The starting design is a 69-residue helical minibinder that sits with its third and fourth helices against a loop and two flanking helices of its target, a putative arsenate reductase (glutaredoxin) from Bacteroidota.

Target sequence: MIKIYHNKLCSKSCAALDLLMSKHVEFNIQEYINDVPSKDEMKNLLAILKMKPLQLIRHHETIFQENFKDLILTDNEWIDVMLQHPILIERPIVVKNGQAVIGRPIENIMKLLQEF

Starting binder sequence: MEVRSVEELRRMSPGEYEALGEAYIRRYAERHGEPSRSRARRRFARALRYALFTGNFDPLFRMVAEVLQ

Computed backbone of the complex, before any changes:
């Protein structure tokens, strides 16, 4: 089963969605800005991405720079920050069979699907 | 200034937070040099804002304990 964490206002996320739609595969779309992942779901995502929470955060966002830059938080606390401010979550994320990639560059998704 | 628990931090008045912030900034600059004062000020302000907004004072306590104790 394939799932994409999608932001419709993001060109890279839209390109990832278009790629998935061009394949004859079943997939689910989670528009995570409005349908925020659970804490357990985020922990699983981070585990299969092999990333620390702070690595998944979009540091250039104004809300991060103004409120969270330079804070020393635990991994759980950084996850809570992303759940409260989902714009901070890097996108797109595509999950297939217990593996996940950030769709930047889009070739990461092609490799996950075993395509170029 | 000594802070012995998260609960003590939670009960502080605005004036006590200001005093704690000044103590933190001073000690941080002693360890990291005077150019670091602005970073220390930002760190304290952000940690305090996080604590007041979320009700979770653990990050503020850990930060202050690391530098003041």
């Amino acid at each position: 089963m394939i799932k994409i964490y999608h932001n419709k206002l993001c060109s890279k996320s839209c390109a990832a969605l278009d790629l998935l739609m061009s394949k004859h595969v079943e997939f689910n779309i989670q528009e995570y800005i409005n349908d925020v992942p659970s804490k357990d779901e985020m922990k699983n995502l981070l585990a299969i991405l092999k990333m620390k929470p702070l690595q998944l955060i979009r540091h250039h966002e104004t809300i991060f720079q103004e409120n969270f830059k330079d804070l020393i938080l635990t991994d759980n606390e950084w996850i809570d920050v992303m759940l409260q401010h989902p714009i901070l979550i890097e996108r797109p994320i595509v999950v297939k069979n217990g593996q996940a990639v950030i769709g930047r560059p889009i070739e990461n998704i092609m490799k996950l699907l075993q395509e170029f | 200034m000594e802070v012995r628990s998260v609960e003590e931090l939670r009960r502080m008045s605005p004036g006590e937070y200001e005093a704690l912030g000044e103590a933190y900034i001073r000690r941080y600059a002693e360890r990291h040099g005077e150019p670091s004062r602005s970073r220390a000020r930002r760190r304290f302000a952000r940690a305090l804002r996080y604590a007041l907004f979320t009700g979770n004072f653990d990050p503020l306590f850990r930060m202050v304990a690391e530098v003041l104790q």

Binder Arg39 and Arg46 form salt bridges with Asp70 in the target loop, and Arg49 hydrogen-bonds to target Asn67. Binder Tyr50 and Pro59 rest on target Leu73, while Asn56 and Arg62 engage target Glu77. All structures and binding changes here are computed predictions, not laboratory measurements.

Does isoleucine in place of Arg43 leave the binder's predicted affinity intact?

Result: No, predicted affinity actually increases greatly. In helix 3, the arginine only grazes target Asp70, Leu71 and Ile72, whereas isoleucine settles against Asp70. A compact, branched side chain probably fits here better than a long, flexible one. This mutant becomes the current lead.

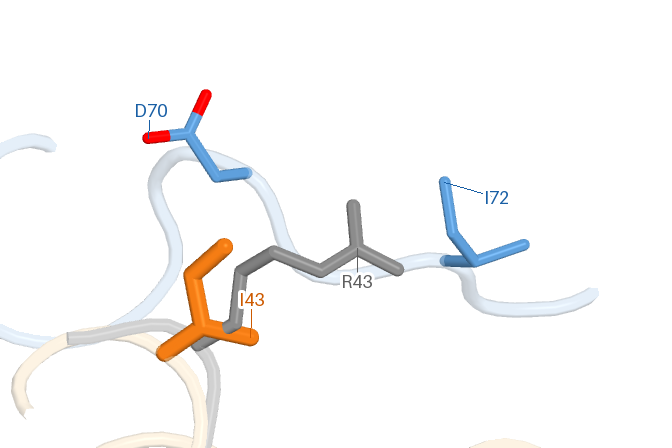
Isoleucine (orange) in place of Arg43 (gray), with target Asp70 and Ile72 in blue. Dashes in these pictures mark polar contacts in a single prediction; the text counts only contacts that most of the models share.

True or false: with valine in place of Arg46, the binder is no longer expected to bind as well as the current lead.

Result: True, it is expected to bind far less well. Besides pairing with target Asp70, Arg46 hydrogen-bonds to the target backbone at Gln65, Glu66 and Lys69 and lies against Asn67, Lys69 and Leu71. Valine's side chain cannot make the polar contacts, which may explain why no reliable binding position emerges.

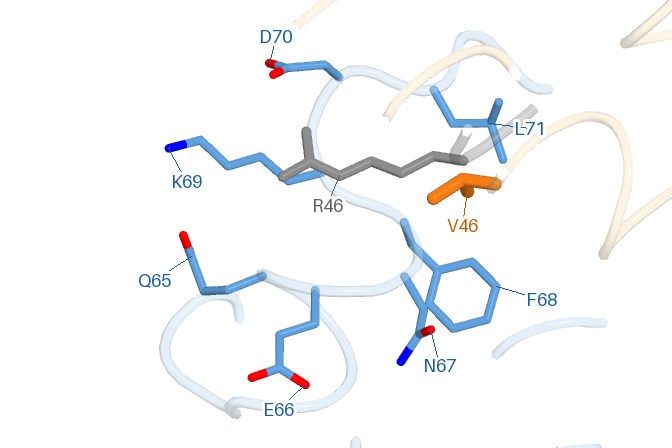
Valine in place of Arg46, with target Gln65 through Leu71.

Identify the impact of methionine in place of Asn56 on modelled binding strength.

Result: Modelled binding strength decreases sharply. This binder loop residue loses its hydrogen bond to target Glu77, and methionine finds no lasting partner. Binder Asp58 also ceases to sit near the like-charged Glu77, but any relief seems too small to compensate.

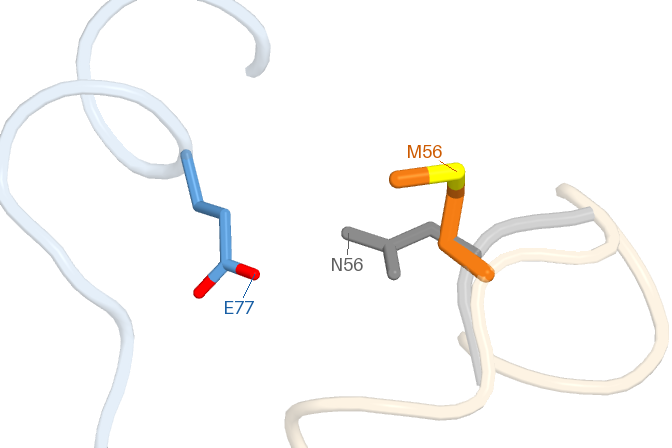
Methionine in place of Asn56, with target Glu77.

Does glycine in place of Arg62 preserve the binder's computed affinity?

Result: No, computed affinity drops steeply. From helix 4, Arg62 makes a salt bridge with target Glu77 and a hydrogen bond to the backbone of target Ile72. The mutant cannot be placed with confidence, plausibly because glycine removes both links and may loosen the helix.

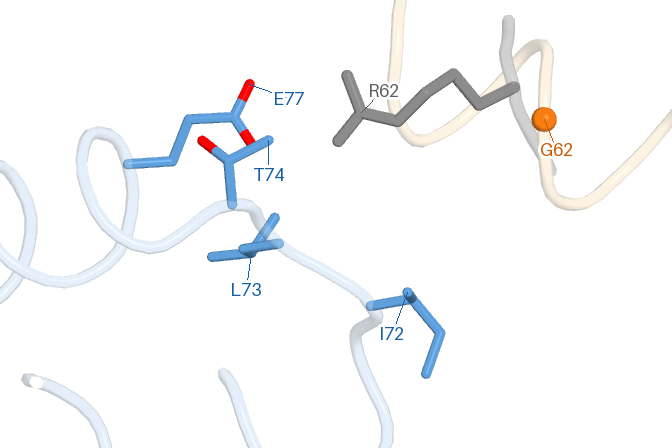
Glycine in place of Arg62, with target Ile72, Leu73, Thr74 and Glu77.

True or false: tryptophan in place of Arg46 weakens predicted binding relative to the current lead.

Result: True, predicted binding is much weaker. The mutant has no dependable docking arrangement. Tryptophan is large but uncharged, with only one side-chain hydrogen-bond donor, so bulk appears to be no substitute for arginine's hold on the target backbone and Asp70.

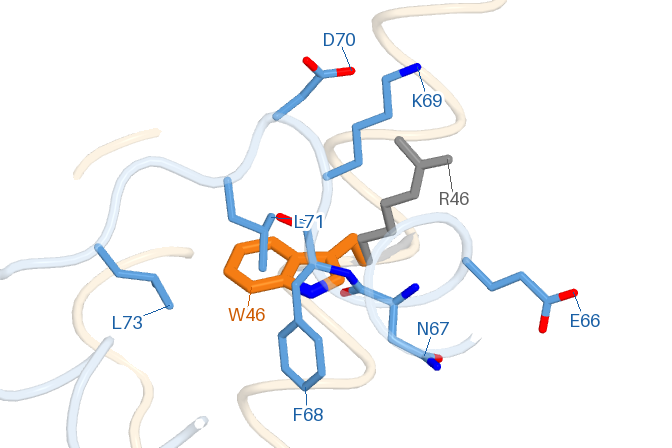
Tryptophan in place of Arg46, overlaid on the earlier design's pose, with target Glu66 through Leu71 and Leu73.

Identify the combined impact on predicted binding of alanine in place of Arg49, asparagine in place of Asp58, glutamine in place of Pro59 and lysine in place of Arg62.

Result: Predicted binding strength falls a long way. In the current lead, Arg49 bonds to target Asn67, Pro59 touches target Leu73 and Glu77, and Arg62 links target Ile72 and Glu77. Disturbing these may outweigh any benefit of neutralizing Asp58, but the mutant's placement is uncertain and no single replacement can be blamed.

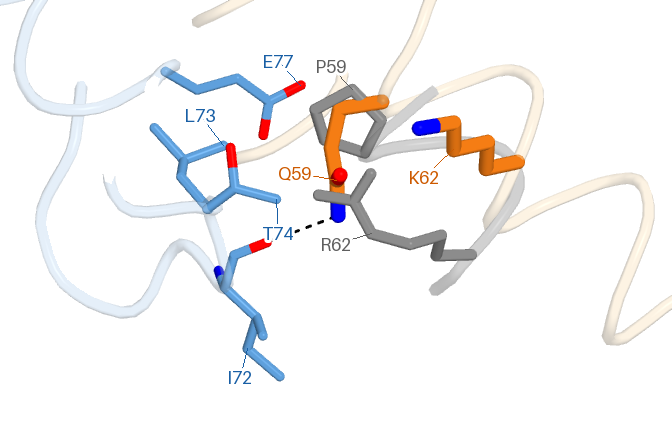
Glutamine in place of Pro59 and lysine in place of Arg62, with target Ile72, Leu73, Thr74 and Glu77.

Is modelled affinity intact with asparagine in place of Arg39, valine in place of Arg46, tryptophan in place of Ala47 and histidine in place of Asn56?

Result: No, modelled affinity drops heavily, and no convincing complex forms. Both arginines that pair with target Asp70 are gone, as is the asparagine that bonds to target Glu77. Valine at 46 is already very damaging alone, so the effect of enlarging Ala47, which only brushes target Leu71, stays unknown.

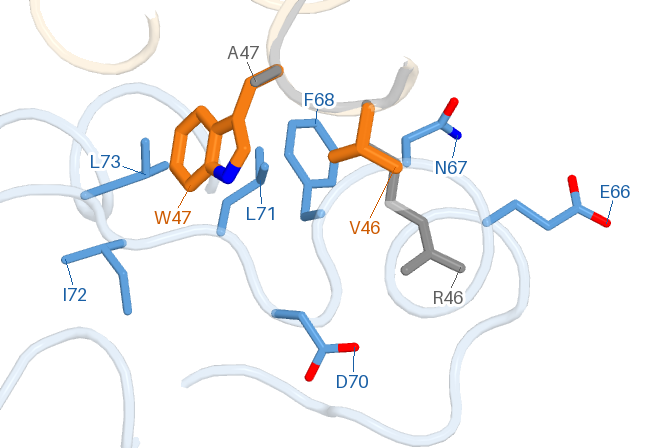
Valine in place of Arg46 and tryptophan in place of Ala47, overlaid on the earlier design's pose, with target residues including Asp70 and Leu71.

True or false: with asparagine in place of Met63, the binder is predicted to bind less well than the current lead.

Result: False; it is now predicted to bind better. Met63, in helix 4, has no consistent target contact, but asparagine nestles against target Ile72 and hydrogen-bonds to its backbone. A short amide seems well suited to this exposed loop backbone, even though binder Tyr50 loses touch with target Leu73. The replacement is carried forward.

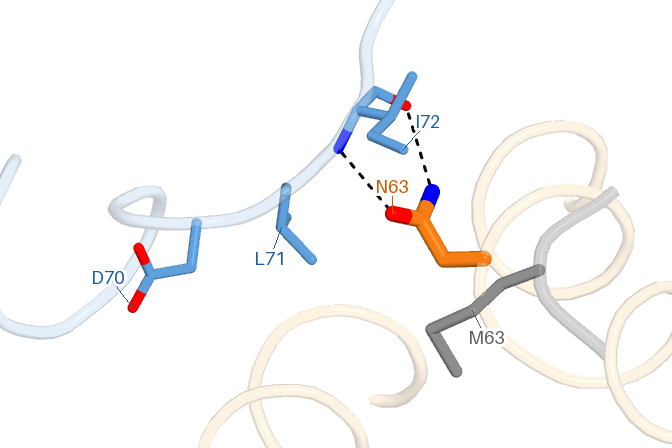
Asparagine in place of Met63, with target Asp70, Leu71 and Ile72.

Identify the effect of leucine in place of Ala23 on computed binding strength.

Result: Computed binding strength decreases greatly. Neither residue at this helix 2 position keeps contact with the target, yet binder Asn63 loses its hold on target Ile72 while Tyr50 regains target Leu73. The larger side chain may shift the binder's helices and alter the interface indirectly.

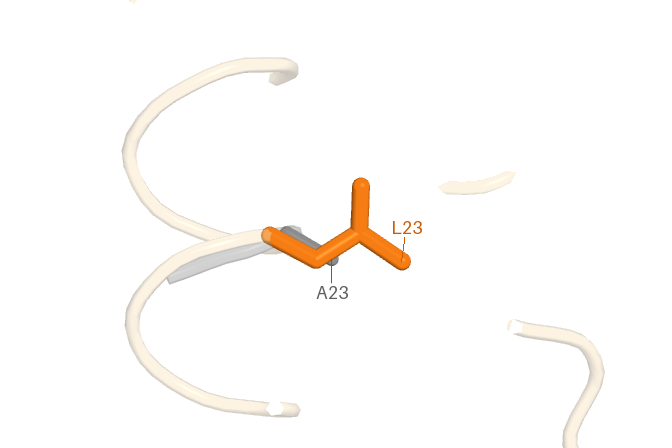
Leucine in place of Ala23, with no target residue near enough to show.

Does asparagine in place of Arg39 leave predicted affinity intact?

Result: No, predicted affinity drops. Arg39, in helix 3, lies against target Asp70 and forms a salt bridge with it. The shorter, neutral asparagine scarcely reaches that residue, suggesting that length and positive charge are useful here.

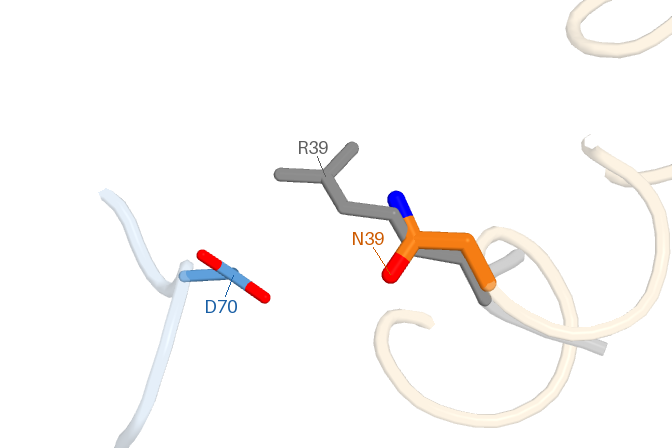
Asparagine in place of Arg39, with target Asp70.

True or false: with threonine in place of Arg46, modelled binding falls short of the current lead's.

Result: True, modelled binding is weaker. Threonine hydrogen-bonds to target Asn67 and touches Asn67, Phe68 and Leu71, but forfeits the backbone bonds and the salt bridge. Nearby, binder Arg42 gains a bond to the backbone of target Glu66, Arg49 releases target Asn67, and Tyr50 trades target Phe68 for Glu77 and Asp80. The hydroxyl and these adjustments may explain why threonine costs less than the similarly sized valine.

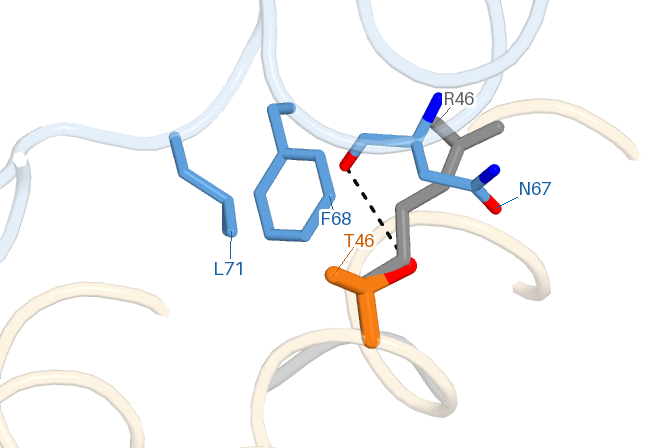
Threonine in place of Arg46, with the old binder overlaid on the new pose beside target Asn67, Phe68 and Leu71.

Identify the impact of phenylalanine in place of Tyr50 on expected binding strength.

Result: Expected binding strength is essentially unaffected. From helix 3, either ring rests on target Phe68, and phenylalanine also reaches Leu73. The hydroxyl appears dispensable on this hydrophobic patch. The current lead stays as it is.

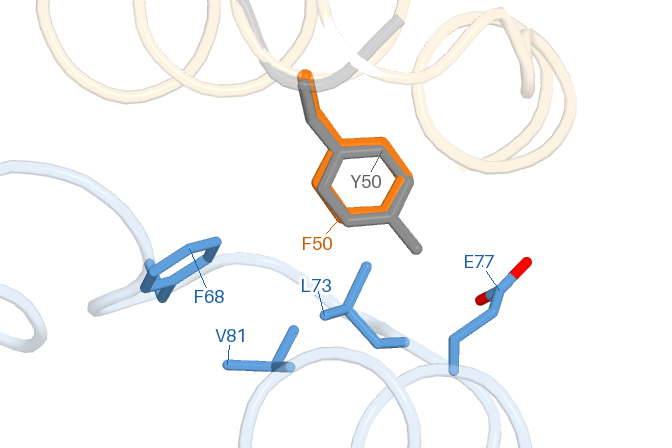
Phenylalanine in place of Tyr50, with target Phe68, Leu73, Glu77 and Val81.

Is predicted affinity unchanged with phenylalanine in place of Tyr50 and alanine in place of each of the binder's Val6, Pro59 and Glu66?

Result: No, predicted affinity actually increases. Phe50 again contacts target Phe68 and Leu73, while Ala59 only skims target Leu73 and Glu77, where proline sits snugly. Binder Asp58 no longer lies close to Glu77, possibly easing repulsion. Binder positions 6 and 66 have no persistent target contact before or after. Phenylalanine alone is neutral, and the gain cannot be assigned to any one replacement. All four enter the current lead.

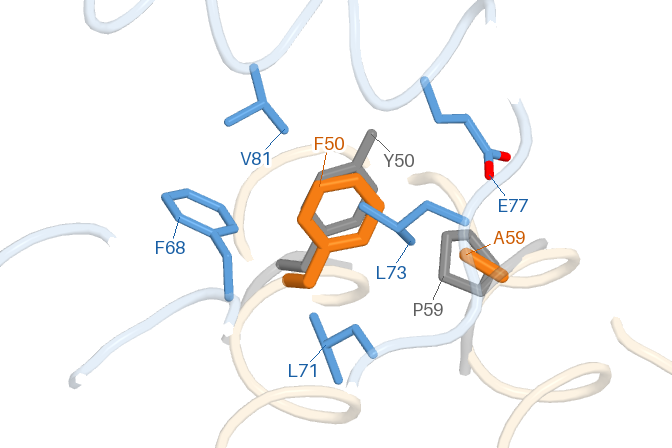
Phenylalanine in place of Tyr50 and alanine in place of Pro59, with target residues including Phe68, Leu73 and Glu77.

True or false: computed binding suffers with lysine in place of Ile43, glutamate in place of Arg49, isoleucine in place of Ala59 and histidine in place of Arg62.

Result: True, computed binding is far weaker, with no trustworthy fit to the target. The mutant gives up the side chains by which Ile43 meets target Asp70, Arg49 meets Asn67, and Arg62 meets Ile72 and Glu77. Glutamate also adds negative charge facing an acidic surface, although the individual effects cannot be separated.

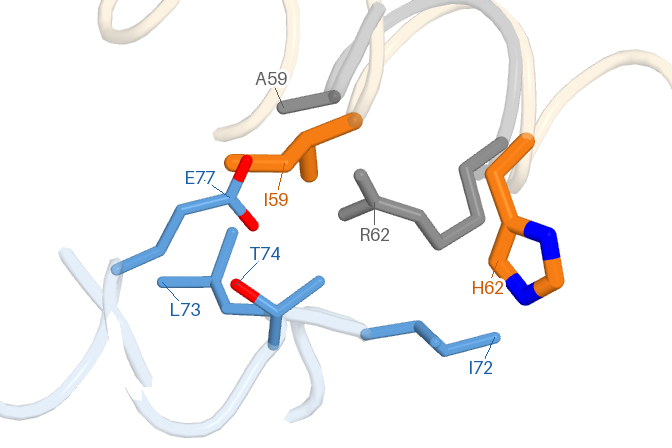
Histidine in place of Arg62 and isoleucine in place of Ala59, overlaid on the earlier design's pose, with target Ile72, Leu73, Thr74 and Glu77.

Identify the effect of glutamate in place of His32 on modelled binding strength.

Result: Modelled binding strength stays about the same. Neither side chain at this helix 2 position steadily engages the target, which probably explains the tolerance. The current lead keeps histidine.

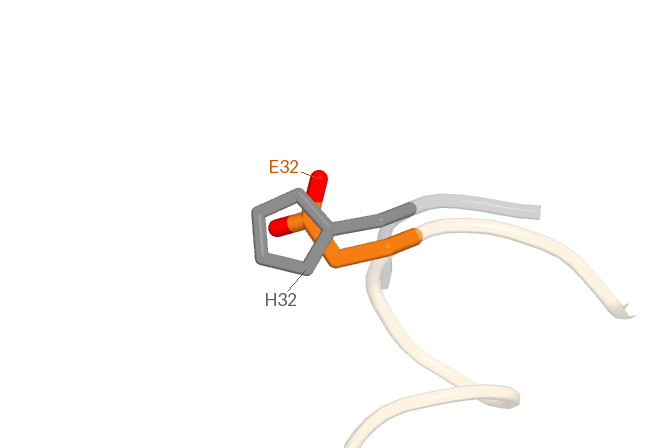
Glutamate in place of His32, with no target residue near enough to show.

Does predicted affinity hold with lysine in place of Arg39, glutamate in place of Arg46, arginine in place of Asn56 and methionine in place of Asn63?

Result: No, predicted affinity drops severely, and the binding position becomes uncertain. The replaced residues supply both salt bridges to target Asp70 and hydrogen bonds to Glu77 and the target backbone. Glutamate at 46 may repel Asp70, but its share of the loss is not isolated.

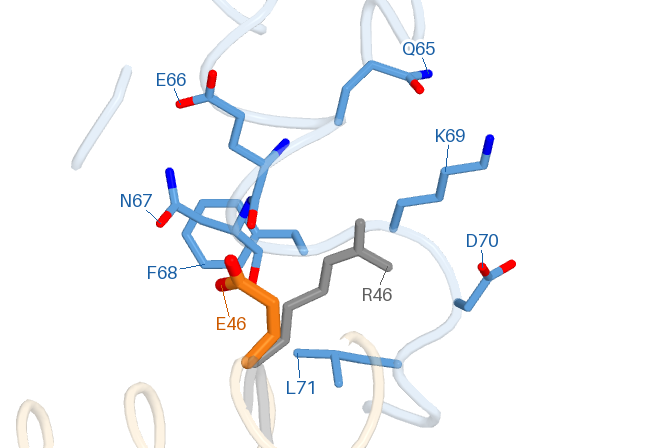
Glutamate in place of Arg46, overlaid on the earlier design's pose, with target Gln65 through Leu71.

The best design overall carries Ala6, Ile43, Phe50, Ala59, Asn63 and Ala66. It is predicted to bind far better than the starting design, through a confidently modelled interface.

Final binder sequence: MEVRSAEELRRMSPGEYEALGEAYIRRYAERHGEPSRSRARRIFARALRFALFTGNFDALFRNVAAVLQ

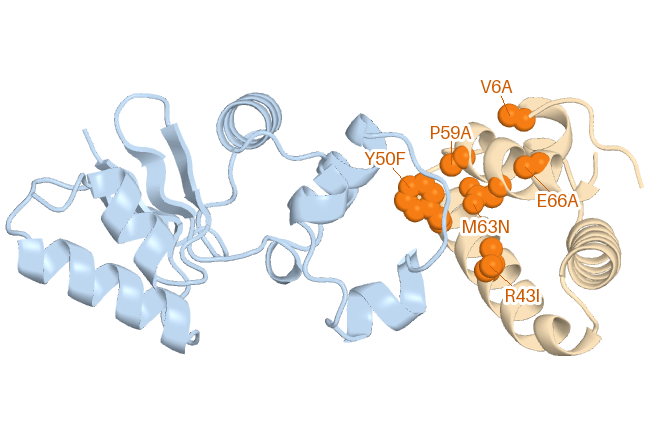
The final complex, with the target pale blue, the binder pale orange and side chains that differ from the start as orange spheres.

Against this target, the predictions favor a binder that pairs with the acidic side chains and hydrogen-bonds to the backbone in and around the loop. Arginine at binder positions 46 and 62 does both jobs, at target Asp70 and Glu77 respectively. Arg39 and a compact, hydrophobic Ile43 add to the hold on Asp70, while the amides of Asn56 and Asn63 suit target Glu77 and the Ile72 backbone. Position 50 accepts tyrosine or phenylalanine against target Phe68. Arg49 bonds to target Asn67, though it is never tested alone.

The predictions disfavor trading the arginines at 39, 46 or 62 for neutral residues, putting methionine at 56 or 63, and enlarging Ala23 to leucine, even though that position lies outside the interface.